Designing a minibinder against PACRG

The target is the PACRG protein from Clupeocephala, possibly a single domain of it.

Target sequence: SCAIQVGGFLQLCGRLLQVDIEKLDYYHYLPLFFDGLCETEHPYEFFARQGIHDMLEHGGSKILPTVPQLIIPIKNALNTRNRQVICTTLKVLQHLVVSGEMVGEALVPYYRQILPILNIFKNINNPS

Starting binder: PPSEEARELLAEMESSDDPEELAERLAALLQYYYGAPRELFEEFSEESRRRVERIVRRLKERRR

Predicted starting complex, target first:
Amino acid sequence: SCAIQVGGFLQLCGRLLQVDIEKLDYYHYLPLFFDGLCETEHPYEFFARQGIHDMLEHGGSKILPTVPQLIIPIKNALNTRNRQVICTTLKVLQHLVVSGEMVGEALVPYYRQILPILNIFKNINNPS
Amino acid sequence: PPSEEARELLAEMESSDDPEELAERLAALLQYYYGAPRELFEEFSEESRRRVERIVRRLKERRR
Repeated sequence: SCAIQVGGFLQLCGRLLQVDIEKLDYYHYLPLFFDGLCETEHPYEFFARQGIHDMLEHGGSKILPTVPQLIIPIKNALNTRNRQVICTTLKVLQHLVVSGEMVGEALVPYYRQILPILNIFKNINNPS
Repeated sequence: PPSEEARELLAEMESSDDPEELAERLAALLQYYYGAPRELFEEFSEESRRRVERIVRRLKERRR
């Protein structure tokens, strides 16, 4: 589940503040940040959103090879039945799609795994 | 590479807190820019599919 990676994610956030984003190993770190999408409490929720935003803004061609590793974290976040997590994940997906050349096309084989989940959210987006 | 229209769509999505609206706009982006076939969205309601089509049409009309 999403919680299993929290300790490693927090340690990573601390290291990210001390390390140049351009020097990060995106293949290892971008999926770890995506594991943080299911977090709902400060500061983890903020660090996941901000870290992903920064890596997608600065990643360039390094983003494309990571795409297959991002699918499971995205599916897990969309299955949380949490409105905030779902909205954040959808905004991240939007950013991911436009973050680099061919990234949207690389997602095509996986859309069937991701997009049908969105209909389920209609039943849980109104708890009261 | 994203056009100005795609960036405007992104800005609109940043202000939304409605997961249905976000999913519909993402679907439109994928169809317009990345060739996602409509069959991937068969599980969306008829109303949602209509809204996605309107967004895609808007994107096509703003290609200037």

All structures and binding outcomes here are predictions drawn from modelled interfaces, not measurements.

1. What follows from the binder replacements L10M, P19N, L40E and F44H? On the target, the old residues touch, respectively, Gln94 and Val98; Arg83 and Cys87; Tyr111 and Arg112; and Leu118. The variant is a far poorer predicted binder than the start, which remains the running best. No reliable complex emerges, perhaps because three nonpolar contact residues turn polar at once.

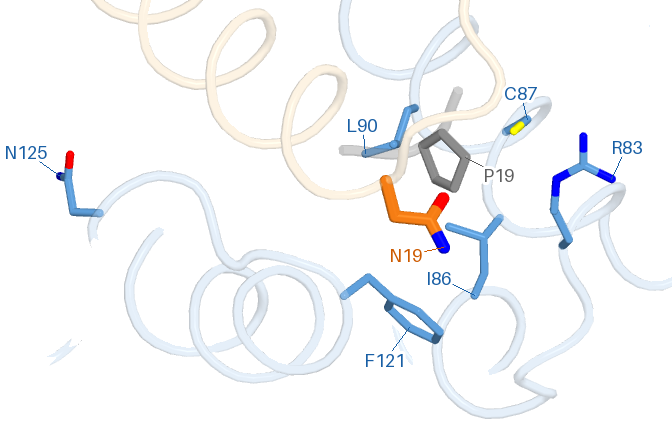
P19N near target Arg83 and Cys87, with the old side chain gray, the new one orange and target residues blue. Here and below, any dashes link polar atoms that lie close in one sampled model; the text counts only contacts that most of the models share.

2. How do R25Q, L29I and L40V fare? Binder Arg25 has no lasting partner, Leu29 rests against target Val97, and Leu40 meets target Tyr111 and Arg112. The trio comes out ahead in the prediction and is carried forward. Binder Gln25 hydrogen-bonds to target Gln94, Ile29 only grazes target Val97, and Val40 keeps both partners. The new bond may outweigh contacts lost by binder Pro2, Met13 and Ser45, though no replacement is tested alone.

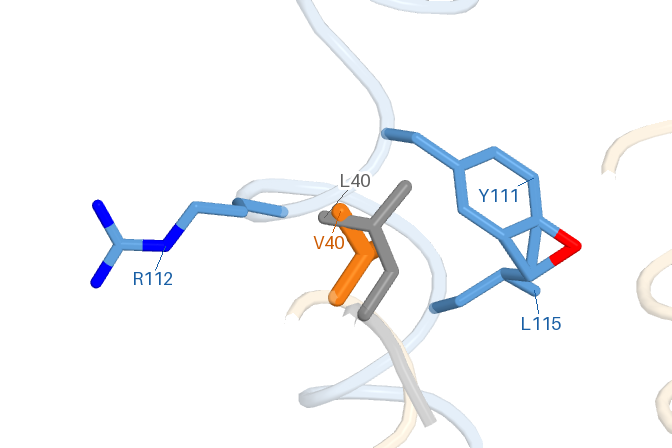
L40V beside target Tyr111, Arg112 and Leu115.

3. What does Y34Q do alone? Binder Tyr34 hydrogen-bonds to the target backbone at Val97 and lies against target Gly104 and Glu105. The result is a far poorer predicted binder than the running best, with no dependable placement. Glutamine can also hydrogen-bond, but probably lacks the reach and flat surface that the ring supplies.

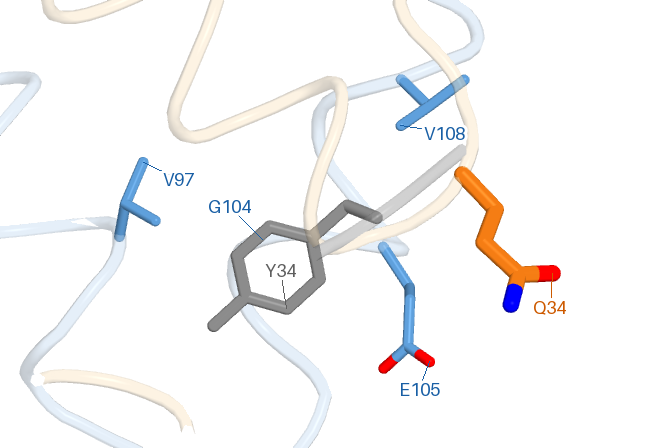
Y34Q near target Val97, Gly104 and Glu105.

4. What about R7M, P19L, L30Q and F41Y? Binder Arg7 forms a salt bridge with target Glu57 and touches Val98, while Pro19 meets target Arg83, Ile86 and Cys87. Binder Leu30 and Phe41 share target Tyr111 and reach its neighbours Gly104 and Leu115, respectively. This set comes out far behind in the prediction. Its placement is uncertain, but a polar glutamine in a nonpolar patch could contribute.

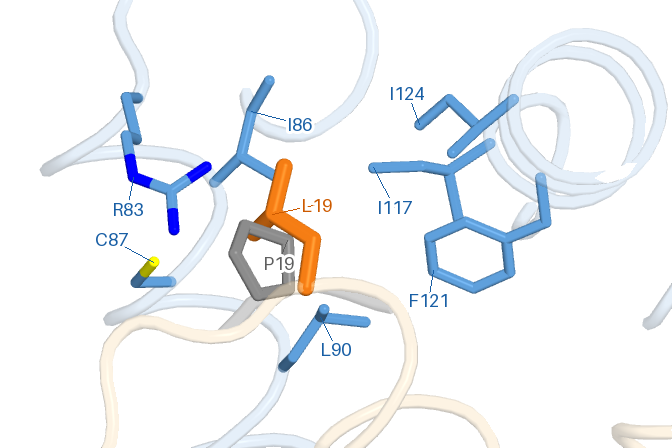
P19L near target Arg83, Ile86 and Cys87.

5. Does F44Q, at a binder loop residue touching target Leu115, change anything? The variant comes out about level in the prediction, and the running best keeps Phe44. Binder Gln44 touches target Leu115 and Leu118, while binder Leu30 and Glu43 lose contacts. An aromatic ring seems dispensable here.

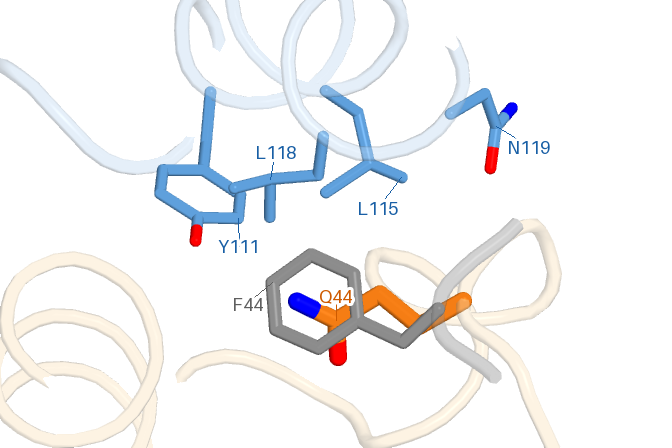
F44Q beside target Leu115 and Leu118.

6. What happens with D18E, L22F, F41M and F44L? Binder Leu22 nestles among target Cys87, Leu90 and Lys91, with a backbone hydrogen bond to Gln94. Binder Asp18 brushes target Arg83 and Cys87, and both phenylalanines touch target Leu115. The variant is a much poorer predicted binder and finds no convincing fit. A rigid ring may be too bulky for the space binder Leu22 fills.

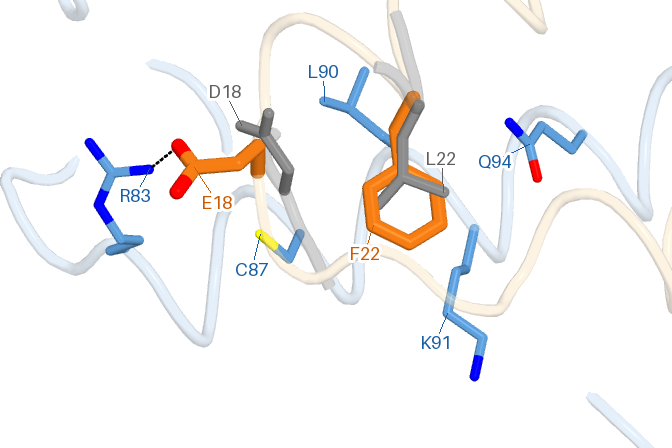
L22F and D18E near target Arg83, Cys87, Leu90 and Lys91.

7. How does L22F fare alongside L26H, V40D and S45Y? Besides the Leu22 site, these alter binder Leu26, against target Leu93, Gln94 and Val97; Val40, against target Tyr111 and Arg112; and Ser45, skimming target Asn119 and Lys122. The combination comes out far behind in the prediction, without a trustworthy complex. Burying polar groups where nonpolar ones sat is one plausible cost.

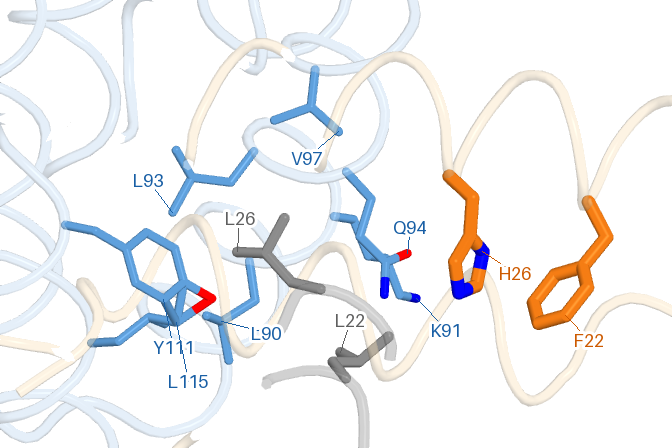
L26H and L22F, overlaid on the earlier design's pose, near target Leu90, Leu93 and Gln94.

8. Where do L30A, F41L, F44L and S48E lead? The first three binder positions together cover target Gly104, Tyr111 and Leu115, while binder Ser48 has no regular partner. They yield a far poorer predicted binder. The new contacts cannot be read reliably, but shrinking three hydrophobic side chains may leave gaps at the interface or between the binder's helices.

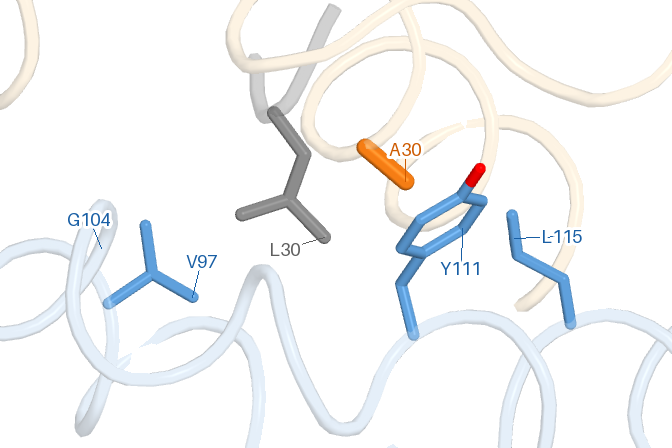
L30A near target Val97, Gly104 and Tyr111.

9. What comes of A23R, E43D and F44W? Binder Ala23 touches target Leu118, and Phe44 touches target Leu115. Binder Glu43 meets target Pro116 and makes a backbone hydrogen bond to Asn119. The design comes out far behind in the prediction and has no clear placement. A long, charged arginine may not fit where alanine faces a leucine.

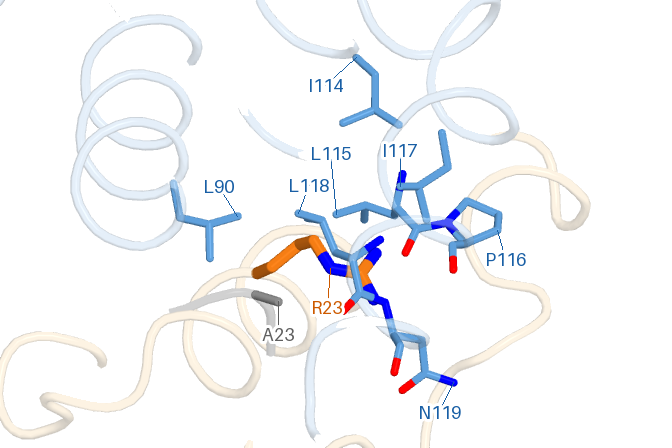
A23R, overlaid on the earlier design's pose, near target Leu90, Leu115 and Leu118.

10. What is the effect of R7K, L22Q, L26I and A36I? Binder Arg7 pairs with target Glu57, the two leucines line the target helix from Cys87 to Val97, and binder Ala36 touches target Val108. This is a much poorer predicted binder, with no reliable interface. Lost leucine packing and crowding at binder position 36 are both possible causes.

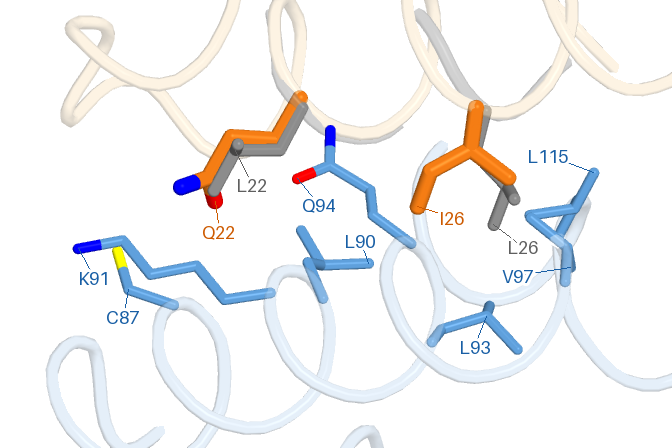
L26I and L22Q along target Leu90, Leu93, Gln94 and Val97.

11. Does Y33F matter, given that binder Tyr33 makes no lasting target contact? Removing the hydroxyl gives a better predicted binder, which becomes the running best. Phe33 has no regular partner either, and binder Ala6, Leu30 and Phe41 lose contacts, so the interface does not explain the gain.

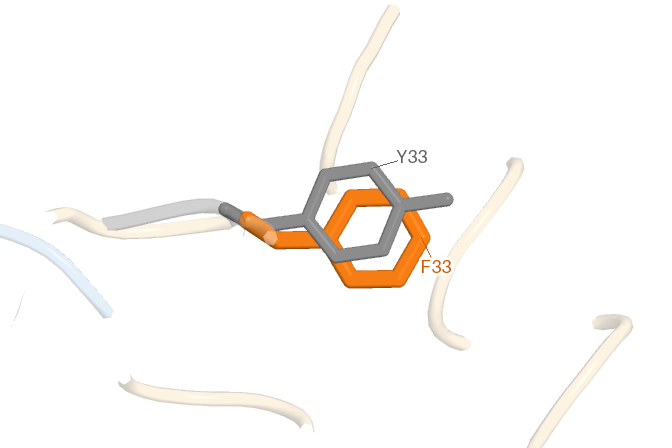
Y33F, with no target residue close enough to be drawn.

12. How do R7H, S15D, Y32F and E43L compare? Binder Arg7 now touches target Val98 and hydrogen-bonds to its backbone. Binder Ser15 and Tyr32 lack steady partners, and Glu43 meets target Pro116 and Asn119. The set comes out far ahead in the prediction, and all four are kept. Binder Asp15 forms a salt bridge with target Lys91, and Leu43 lies against target Tyr111 and Leu115. Binder His7 still touches target Val98, while Phe32 has no partner. Charge pairing and added hydrophobic contact are likely contributors, though neither is isolated.

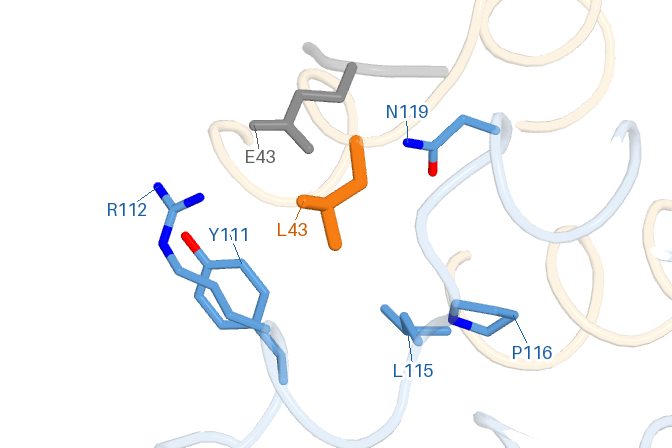
E43L near target Tyr111, Leu115, Pro116 and Asn119.

13. What do A6E, Q25Y, A36K and S45N bring? Binder Gln25 hydrogen-bonds to target Gln94, and Ala36 touches target Val108. Binder Ala6 and Ser45 only graze target Val98 and Leu118, respectively. The variant is a far poorer predicted binder than the running best, and its position is unresolved. Losing the glutamine's bond or placing charges beside valines could be responsible.

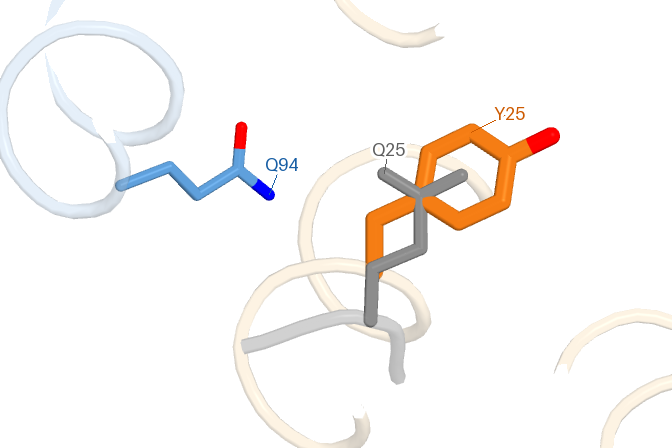
Q25Y beside target Gln94.

14. What about E20I, A23R, I29L and Y34W? Binder Glu20 lies along target Leu118 and Phe121, Ala23 now meets target Leu90, and Ile29 brushes target Val97, whose backbone bonds to binder Tyr34. These come out far behind in the prediction, with no dependable complex. Arginine may again crowd its site, and tryptophan lacks tyrosine's hydrogen-bonding hydroxyl.

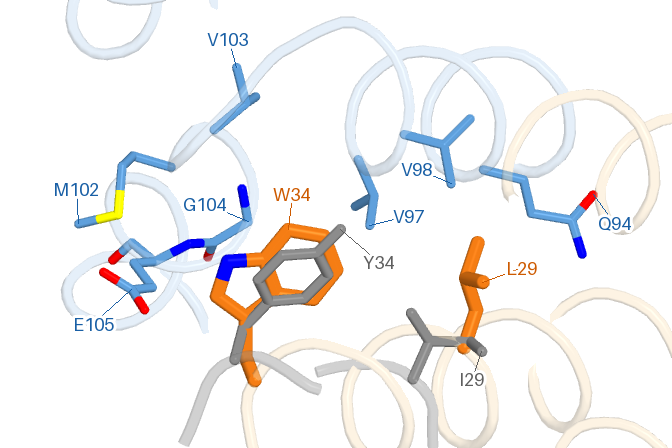
Y34W and I29L near target Val97, Gly104 and Glu105.

15. How does a round of E20Y, Q25R, L26Q and V40D turn out? Binder Glu20 and Gln25 have the partners just described, Leu26 touches target Leu93, Gln94, Val97 and Leu115, and Val40 touches target Tyr111. It gives a much poorer predicted binder. Binder Gln26 hydrogen-bonds to target Tyr111, and Asp40 forms a salt bridge with target Arg112. However, Gln26 loses target Val97 and Leu115, binder Tyr20 keeps only target Phe121, and binder Arg25 scarcely reaches target Gln94. The new polar bonds apparently cannot repay those losses.

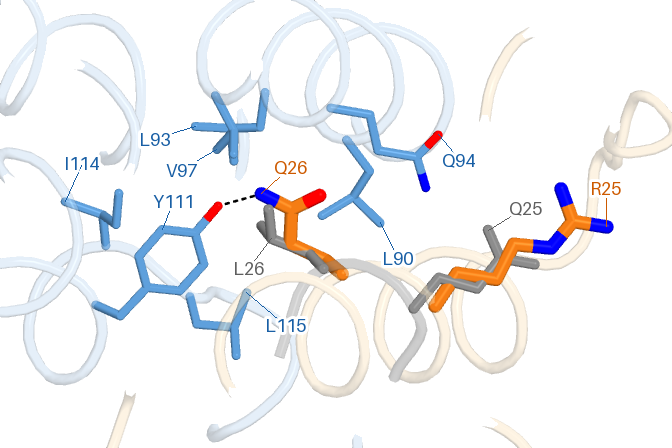
L26Q and Q25R near target Leu93, Gln94 and Tyr111.

16. What follows from A36L, L43E and L59F? Binder Ala36 touches target Val108, Leu43 covers target Tyr111 and Leu115, and binder Leu59 has no lasting partner. The variant comes out far behind in the prediction. Neither Leu36 nor Phe59 holds a target contact, and Glu43 hydrogen-bonds to target Asn119 and Lys122. The lost nonpolar packing probably matters more than these bonds.

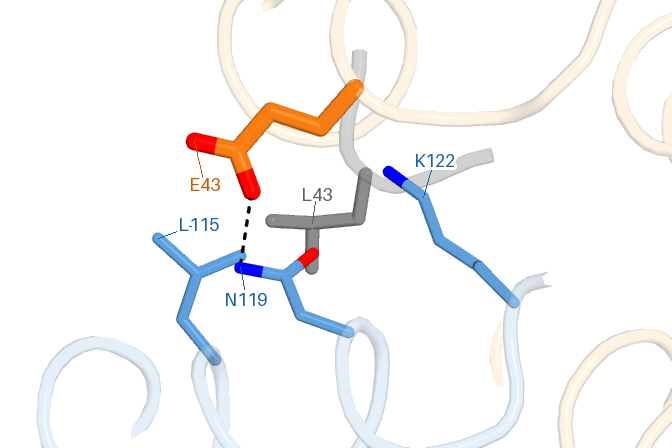
L43E, with the old binder overlaid on the new pose, near target Leu115, Asn119 and Lys122.

17. What does A36L do by itself, replacing the methyl group that meets target Val108? It makes a far poorer predicted binder. The binder shifts, Leu36 meets target Tyr111 instead, and binder Pro19 and Leu30 gain contacts. Meanwhile, binder Asp17 loses its salt bridge with target Lys91, Leu26 loses target Leu115, and Leu43 loses target Tyr111. Extra bulk in this loop seems to displace even distant parts of the interface.

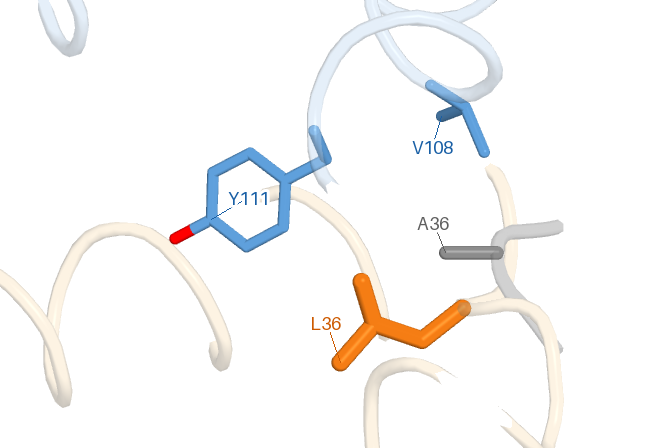
A36L beside target Val108 and Tyr111.

The overall best design comes from round 12 and is a far better predicted binder than the start. It carries R7H, S15D, R25Q, L29I, Y32F, Y33F, L40V and E43L.

Final binder: PPSEEAHELLAEMEDSDDPEELAEQLAAILQFFYGAPREVFELFSEESRRRVERIVRRLKERRR

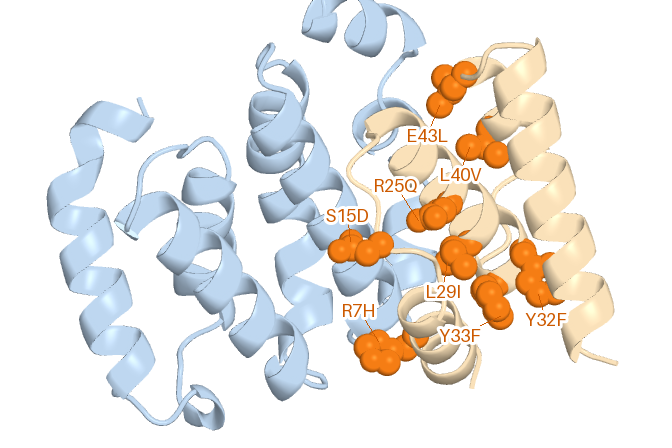
The final complex, with the target pale blue, the binder pale orange and side chains that differ from the start as orange spheres.

The predictions favor a snug, nonpolar centre: binder Leu22, Leu26 and Leu30 along the target helix from Cys87 to Val97, and binder Val40 and Leu43 over the target's Tyr111 and Leu115 patch. Around it, they favor acidic binder residues at 15 and 17 facing target Lys91, Pro19 against target Arg83 and Cys87, and Gln25 bonding to target Gln94. These preferences rest on modelled contacts and grouped replacements.

Single replacements give firmer guidance for the binder: tyrosine at 34 to reach the target's Val97 backbone, a small residue at 36 beside target Val108, and phenylalanine over tyrosine at 33, while 44 tolerates glutamine. The predictions disfavor bulk at binder position 36 and, less certainly, at 22 and 23. They also disfavor designs that trade nonpolar packing at 22, 26, 30, 40 or 43 for polar side chains, even when new hydrogen bonds or salt bridges form.